User: How can an antibody grip a surface where exposed hydrophobic side chains and backbone lie beside acidic groups that are costly to take out of water? The target is an immunity protein 40 domain-containing protein from Parachlamydiales.

Target sequence: MIQSCIKKKILEKAVSLEKFGMNDLAWEKDAAVTLINSLMNDDIGILGGSVYKIDSNNFMPMYDNWSCNPDSKEVSKDFNFRSKTRALEYINKYPIYLDERILFSLVFTEDVD

Starting antibody Fv: VH: QVQLVQSGAEVKKPGSSVKVSCKASGGFFGFGRLSWVRQAPGQGLEWMGWIKISSGKTNYAQKFQGRVIITADESSNTAYMELNSLKSEDTAVYYCAKQDYEPGPNGRFQPLGALGIWGQGTMVTVSS VL: DIVLTQTPLSLPVSLGDQASISCRSSQSILNSFGTYNLHWYLQKPGQSPKLLIYKVSNRLSGVPDRFSGSGSGTDFTLKISRVEAEDLGVYFCSQKSKKYPITFGAGTKLELK

The two are predicted to dock like this:
Amino acid sequence: MIQSCIKKKILEKAVSLEKFGMNDLAWEKDAAVTLINSLMNDDIGILGGSVYKIDSNNFMPMYDNWSCNPDSKEVSKDFNFRSKTRALEYINKYPIYLDERILFSLVFTEDVD
Amino acid sequence: QVQLVQSGAEVKKPGSSVKVSCKASGGFFGFGRLSWVRQAPGQGLEWMGWIKISSGKTNYAQKFQGRVIITADESSNTAYMELNSLKSEDTAVYYCAKQDYEPGPNGRFQPLGALGIWGQGTMVTVSS
Amino acid sequence: DIVLTQTPLSLPVSLGDQASISCRSSQSILNSFGTYNLHWYLQKPGQSPKLLIYKVSNRLSGVPDRFSGSGSGTDFTLKISRVEAEDLGVYFCSQKSKKYPITFGAGTKLELK
Repeated sequence: MIQSCIKKKILEKAVSLEKFGMNDLAWEKDAAVTLINSLMNDDIGILGGSVYKIDSNNFMPMYDNWSCNPDSKEVSKDFNFRSKTRALEYINKYPIYLDERILFSLVFTEDVD
Repeated sequence: QVQLVQSGAEVKKPGSSVKVSCKASGGFFGFGRLSWVRQAPGQGLEWMGWIKISSGKTNYAQKFQGRVIITADESSNTAYMELNSLKSEDTAVYYCAKQDYEPGPNGRFQPLGALGIWGQGTMVTVSS
Repeated sequence: DIVLTQTPLSLPVSLGDQASISCRSSQSILNSFGTYNLHWYLQKPGQSPKLLIYKVSNRLSGVPDRFSGSGSGTDFTLKISRVEAEDLGVYFCSQKSKKYPITFGAGTKLELK
């Protein structure tokens, strides 16, 4: 019950990138971290993500990104954990400067719902 | 690149069972879901169910609930579909299929969201 | 279950013709990430389905640019600008919303007059 409410709340915090010409969702740092933590026990991995910057009237797509591909001999359980940990590390360490709006999109191994 | 190779054609009598295998080679077998899709002669495609390979969790289409068993063995890169209480209407080609990926920015794998990796199909004929 | 209705079921053409195939869903297939998981396949006799276009409009690598996909909401279209002999076969649309089952249209047979 509480877990389903958390996923709904996280999706409500998503920023649609449609108005910037992109068919994607993105989250601010705290929402992105909350989303990833809510999936930690789920059988899903994170292949990487993109960083977007909104600066006054400018949208800066592909401002930055990261990737995490599985190793050829890596089992999915280990990859799912490693890739979510990598994403958390990247997002938590990402510098966000004064009055800067930074958004993170995530590339999952399959759809999250 | 992932390739899916299925077991050979089978001829079965009504009331019996069939078990089709699907062996993967190349990366990513253990990630995501593997689906089974069938196609009766001259008919369209019908999704039967999936297995989430890492956990063994399954989801079956309502039509097949109670008759289909999907399993996987991650160590051998093989999935199985067993269909019980066979009827003549179950005569079809049975496919295993997985989501495909393409290279994205910085070599990151990008999932397509579509079943792009298909086995060659296994003909199962149910006749008396 | 989401029903996909393809029209026409049979499409006779001459080589070099334009072709247009419609796929209409029984309800919106917009997922919670703001995308449509609506895909197009070509199946030739004795072969597995082959993916042509994923997520409405993205051509798979190696698919000729004479194929294009479009649509939103419930209405989706595959177009072939100049039909070639290798394009003959049965076209299926499919959807994978956030909820199963995956469903397919009944198919459109592209065939010579």

Model: It has to cover the greasy parts while giving the polar ones partners. Initially, heavy-chain CDR-H3 lies across target Leu47 and Val107, CDR-H1 meets target Pro70, and both chains offer basic residues to the target's acidic tail. Numbering is sequential along each chain. All structures and binding effects here are computed, not measured.

User: What happens in a round changing heavy-chain phenylalanine 31 to leucine and glutamine 110 to phenylalanine?

Model: Predicted binding is about the same, so the parent, the best design so far, stays. Leu31 trades target Ser76 for Thr109. Phe110 settles against target Val107, but heavy-chain Pro111 leaves Val107 and Leu47, so gains and losses may cancel.

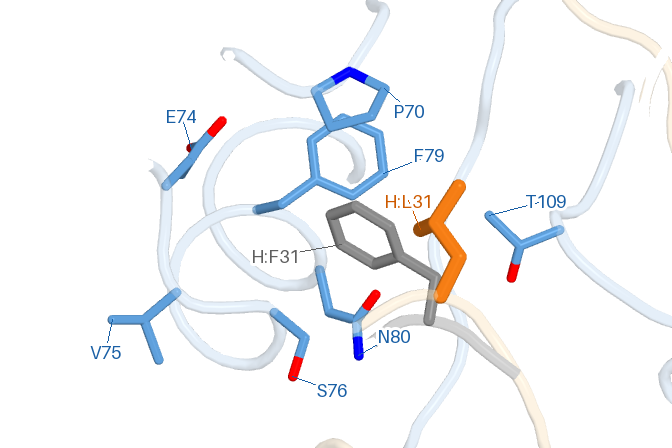
Heavy-chain phenylalanine 31 to leucine near target Pro70, Phe79 and Thr109, with the old side chain gray, the new orange and the target blue. Here and below, any dashes link polar atoms that lie close in one sampled model; the text follows the consensus of the predictions, so the two can differ.

User: And heavy-chain glutamine 99 to phenylalanine?

Model: This is computed to be favorable and becomes the parent. The CDR-H3 glutamine's hydrogen bond to the target Thr109 backbone disappears, and the ring finds no lasting partner. The benefit may be indirect, since CDR-H1 gains backbone hydrogen bonds with target Ser72 and Ser76.

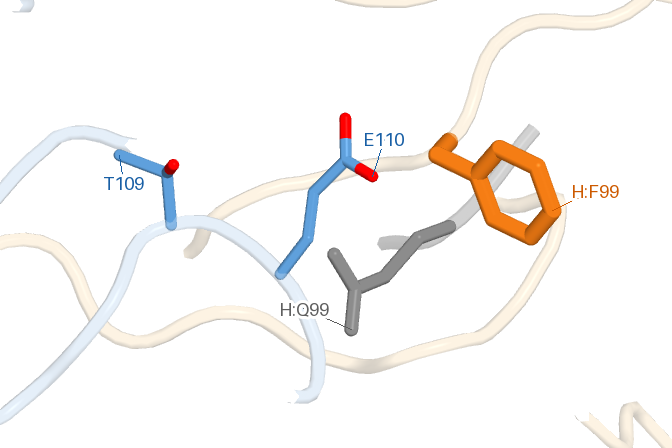
Heavy-chain glutamine 99 to phenylalanine near target Thr109 and Glu110.

User: Heavy-chain phenylalanine 28 to tyrosine, with phenylalanine 109 to leucine?

Model: The pair is neutral by the model and is not kept. Tyr28 exchanges contact with target Asp71 and Ser72 for hydrogen bonds to the Glu74 and Ser76 backbone. Leu109 retains target Leu47 and Asn69 but loses Pro70.

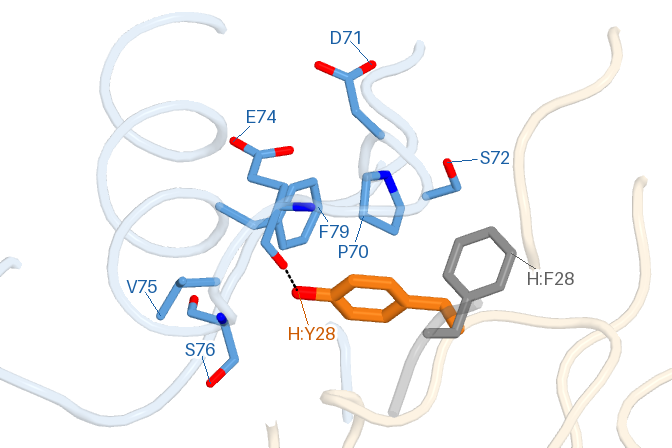
Heavy-chain phenylalanine 28 to tyrosine near target Pro70, Glu74 and Ser76.

User: What about heavy-chain phenylalanine 28 to tyrosine alone?

Model: It is predicted to destabilize the complex greatly. Tyrosine makes the same new hydrogen bonds, while the backbone bond to target Ser72 goes and neighboring CDR-H1 residues release Ser76. The previous round shares those losses, which suggests that Leu109 compensates there.

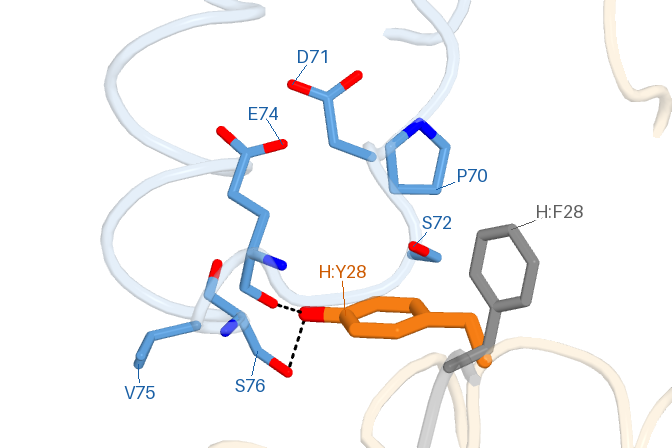
Heavy-chain phenylalanine 28 to tyrosine near target Pro70, Ser72 and Ser76.

User: Heavy-chain phenylalanine 109 to glutamate, with light-chain asparagine 37 to phenylalanine?

Model: That design is far less likely to bind, by the model. Glu109 loses target Asn69 and Pro70 and puts a charge against Leu47. Phe37 replaces a hydrogen bond to target Asp111 with a nonpolar ring. Either mismatch could be responsible.

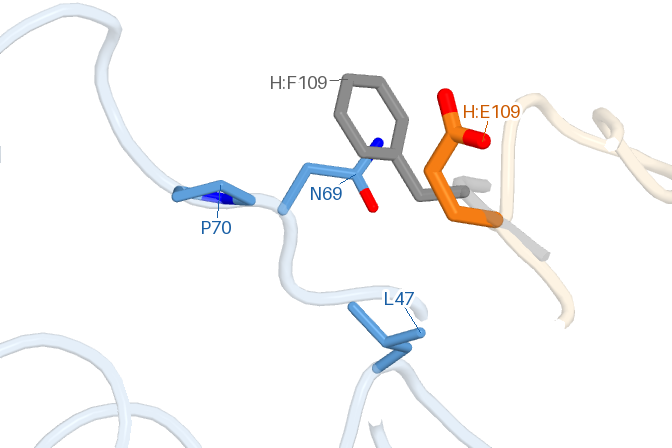
Heavy-chain phenylalanine 109 to glutamate near target Leu47, Asn69 and Pro70.

User: Heavy-chain glycine 27 to lysine and phenylalanine 31 to serine?

Model: Together they are computed to be unfavorable. Lys27, like glycine, only grazes target Ser72. Ser31 gives up the ring's packing against target Pro70, Ser76, Phe79 and Thr109, which seems the likelier cost.

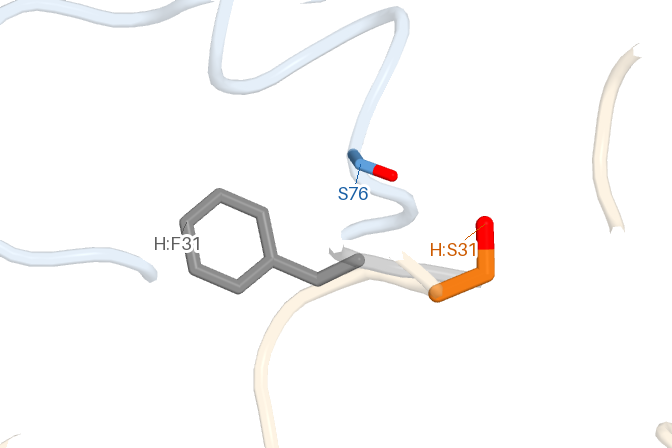
Heavy-chain phenylalanine 31 to serine near target Ser76, with the old binder laid onto the new pose.

User: Heavy-chain serine 54 to glycine and phenylalanine 109 to proline?

Model: Binding becomes far less likely, by the model, with no reliable arrangement to inspect. In the parent, Ser54 of CDR-H2 touches target Ser76, and the Phe109 backbone hydrogen-bonds to target Asn69. Proline lacks an amide hydrogen and restricts the backbone, so it might disrupt that loop.

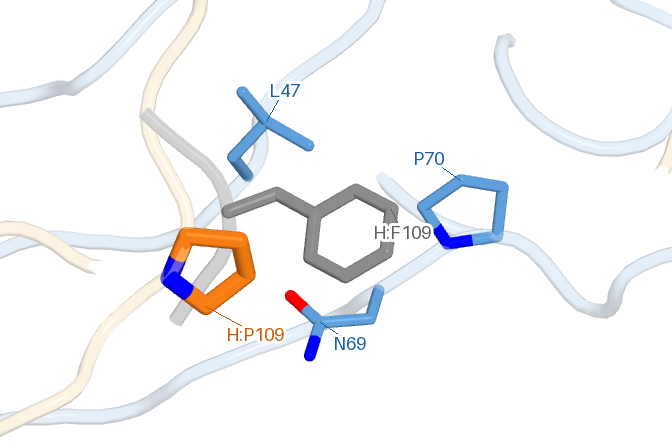
Heavy-chain phenylalanine 109 to proline, laid onto the parent's pose near target Leu47, Asn69 and Pro70.

User: How does heavy-chain arginine 108 to isoleucine fare?

Model: Computed stability is essentially unchanged, and the parent stays. Isoleucine loses the hydrogen bonds to target Gly49, Trp66 and Ser67 but still covers Leu47, Gly48, Gly49 and Val107. Nonpolar coverage may be this position's main job.

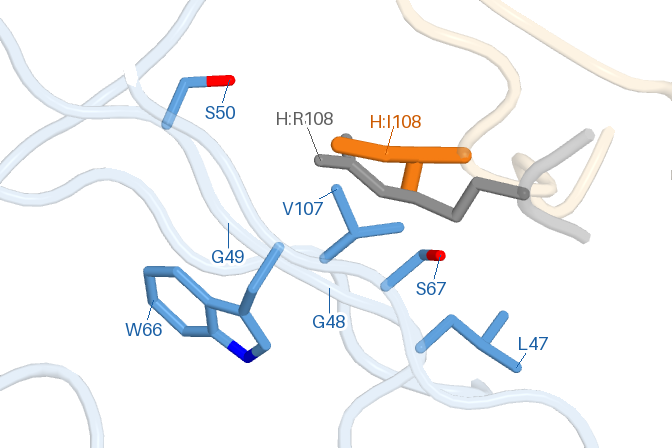
Heavy-chain arginine 108 to isoleucine near target Leu47, Gly49, Ser67 and Val107.

User: Heavy-chain glycine 32 to alanine and arginine 33 to tyrosine?

Model: This round is computed to be highly unfavorable, and the model cannot place the antibody with confidence. Tyrosine cannot reproduce the salt bridge from Arg33 to target Glu110, and alanine might disturb the Gly32 backbone bond to target Ser76. Their effects cannot be separated.

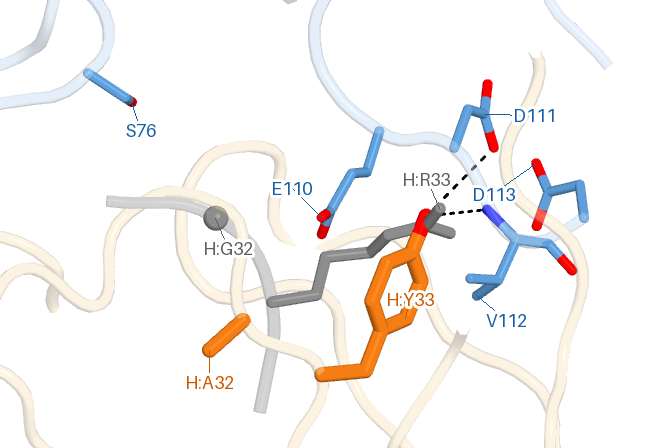
Heavy-chain glycine 32 to alanine and arginine 33 to tyrosine near target Ser76 and Glu110.

User: Heavy-chain phenylalanine 109 to threonine and glutamine 110 to phenylalanine?

Model: They are predicted to destabilize the complex severely, leaving no trustworthy structure. Phe110 is tolerated in an earlier pair, so suspicion falls on threonine, perhaps too small and polar to cover target Leu47.

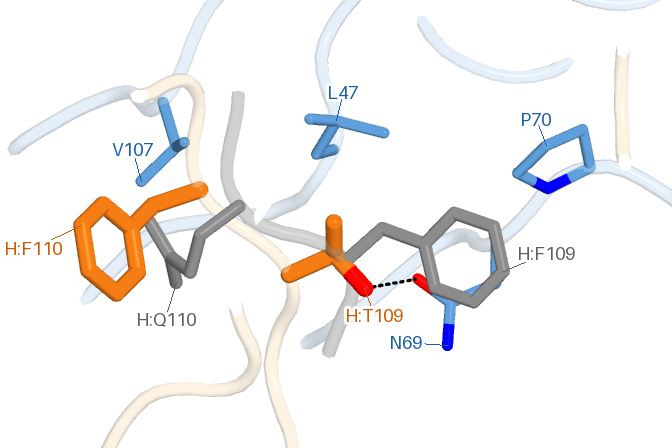
Heavy-chain phenylalanine 109 to threonine and glutamine 110 to phenylalanine near target Leu47, Asn69 and Val107.

User: Light-chain tyrosine 100 to histidine?

Model: The variant is less likely to bind, by the model. Neither residue holds the target steadily from this CDR-L3 position. Heavy-chain CDR-H1 loses backbone bonds to target Ser72 and Ser76, but no local contact explains the result.

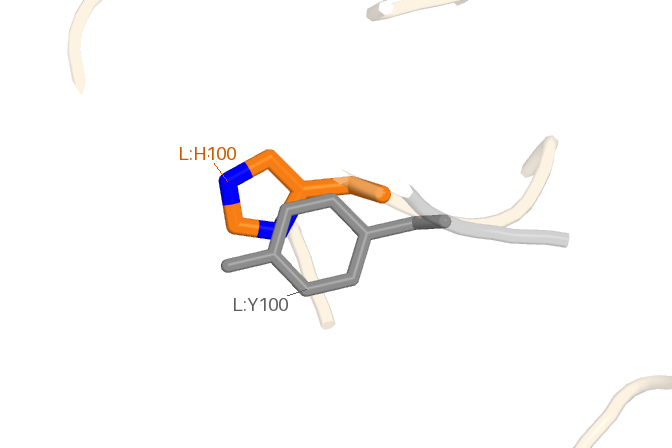
Light-chain tyrosine 100 to histidine, with no target residue close enough to draw.

User: Light-chain lysine 98 to serine?

Model: The prediction hardly moves, so lysine stays. Serine replaces a salt bridge to target Asp113 and a bond to the Asp111 backbone with a hydrogen bond to the Asp113 backbone. This charge pair appears dispensable.

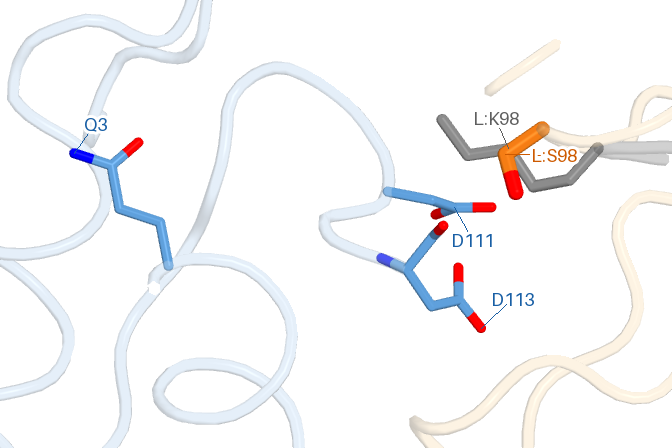
Light-chain lysine 98 to serine near target Asp111 and Asp113.

User: What if a round combines heavy-chain arginine 108 to isoleucine with phenylalanine 109 to leucine?

Model: The combination is predicted to stabilize the complex and becomes the parent. Ile108 covers target Leu47, Gly48, Gly49 and Val107, and Leu109 rests on Leu47, though both positions shed hydrogen bonds. Since Ile108 alone is neutral, leucine seems to supply the gain, possibly by fitting well beside it.

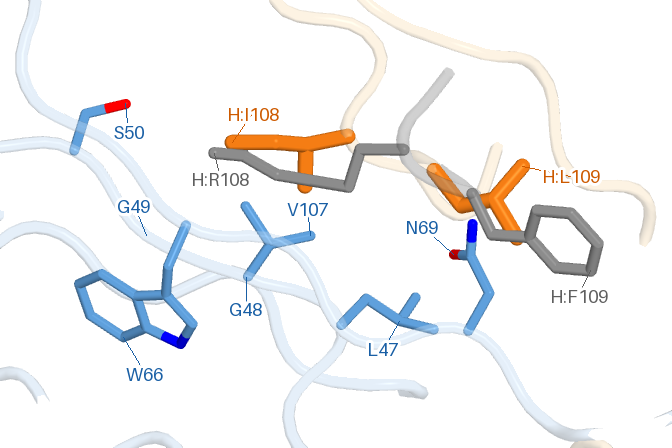
Heavy-chain arginine 108 to isoleucine and phenylalanine 109 to leucine near target Leu47, Gly49, Asn69 and Val107.

User: Heavy-chain asparagine 106 to glutamine, with light-chain asparagine 31 to aspartate?

Model: These changes are computed to be unfavorable. Gln106 keeps contact with target Asn65 and adds hydrogen bonds to it and Ser50. However, light-chain Asp31 brings a negative charge close to target Asp111, and repulsion plausibly outweighs the gain.

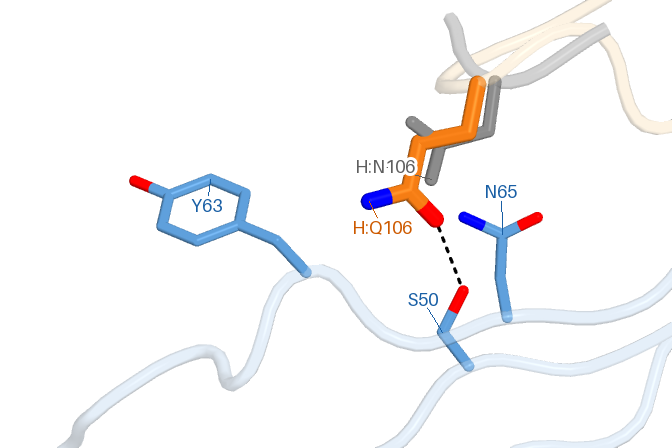
Heavy-chain asparagine 106 to glutamine near target Ser50, Tyr63 and Asn65.

User: Heavy-chain leucine 109 to aspartate, with light-chain glycine 34 to serine?

Model: By the model, this is much less likely to bind. Light-chain position 34 only brushes target Asn23 either way. Asp109 loses leucine's packing on target Leu47, probably because a short, charged side chain suits that surface poorly.

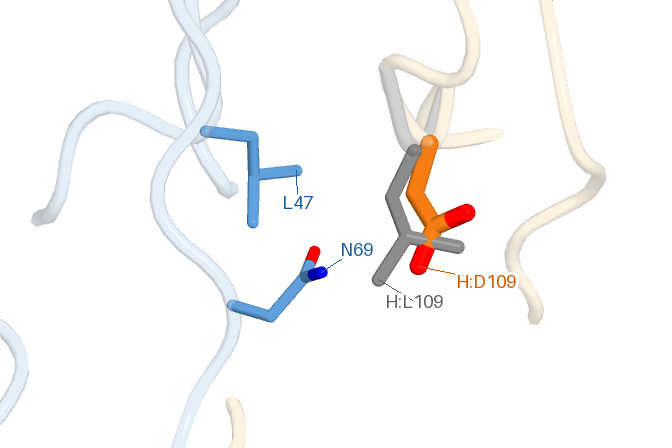
Heavy-chain leucine 109 to aspartate near target Leu47 and Asn69.

User: Heavy-chain tyrosine 101 to glutamine?

Model: This single change is predicted to destabilize the complex sharply. Tyrosine lies against target Leu47 and Thr109 and hydrogen-bonds to the Thr109 backbone, while glutamine scarcely reaches either. Heavy-chain Leu109 also leaves Leu47, suggesting that the ring supports nearby packing.

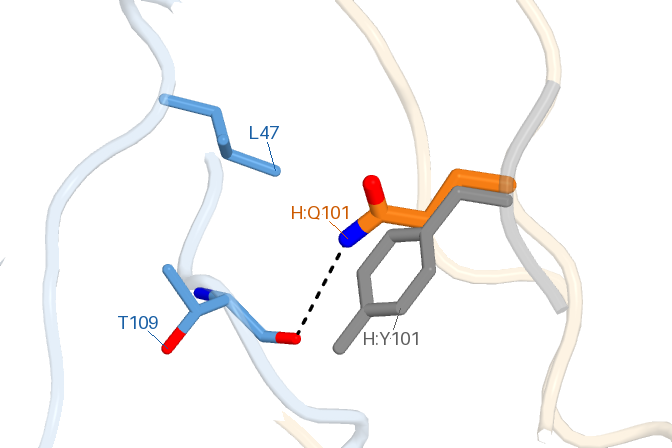
Heavy-chain tyrosine 101 to glutamine near target Leu47 and Thr109.

User: Heavy-chain phenylalanine 31 to leucine, with light-chain tyrosine 100 to histidine?

Model: The pair is computed to be favorable and is carried forward. Leu31 keeps target Thr109 but loses Leu47, Pro70 and Phe79, and His100 has no steady partner. Heavy-chain Ser54 and Glu74 gain contact with target Ser76. Neither change helps in its earlier setting, and the contacts do not clearly explain the difference.

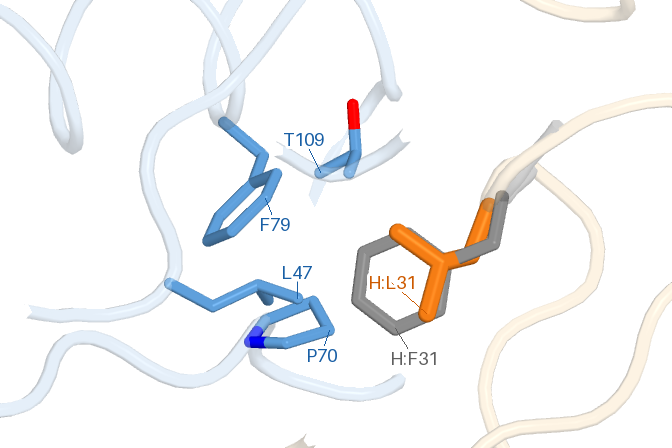
Heavy-chain phenylalanine 31 to leucine near target Leu47, Pro70, Phe79 and Thr109.

User: Which design is best overall?

Model: That one, with heavy-chain Leu31, Phe99, Ile108 and Leu109 and light-chain His100. By the model, it is far more likely to bind than the start, and its interface is confidently predicted.

Final sequence: VH: QVQLVQSGAEVKKPGSSVKVSCKASGGFFGLGRLSWVRQAPGQGLEWMGWIKISSGKTNYAQKFQGRVIITADESSNTAYMELNSLKSEDTAVYYCAKFDYEPGPNGILQPLGALGIWGQGTMVTVSS VL: DIVLTQTPLSLPVSLGDQASISCRSSQSILNSFGTYNLHWYLQKPGQSPKLLIYKVSNRLSGVPDRFSGSGSGTDFTLKISRVEAEDLGVYFCSQKSKKHPITFGAGTKLELK

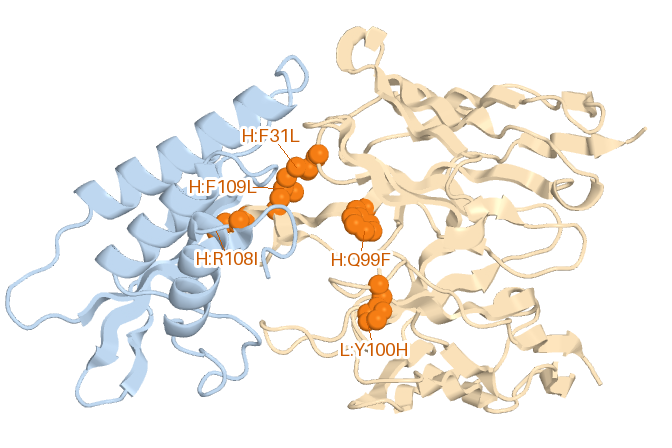
The final complex, with the target pale blue, the binder pale orange and side chains that differ from the start as orange spheres.

User: What does this target want from a binder?

Model: The predictions favor hydrophobic cover around target Leu47 and Val107, with heavy-chain Ile108 and Leu109 beside Tyr101, which supplies both a ring and a hydrogen bond. Heavy-chain Phe28 covers target Pro70, and light-chain Phe33, never varied, covers target Leu11, Leu25 and Val112.

At the acidic tail, they favor positive or neutral polar partners: heavy-chain Arg33 and Lys52 for target Glu110, and light-chain Asn31 and Asn37 for target Asp111.

They disfavor glutamine at heavy-chain 101 and tyrosine alone at heavy-chain 28. Paired changes also argue against acids, threonine or proline at heavy-chain 109, serine at heavy-chain 31, and an acid or nonpolar ring facing target Asp111. Extra hydrogen bonds do not reliably improve predicted binding, and a change is best judged alongside the others it will accompany.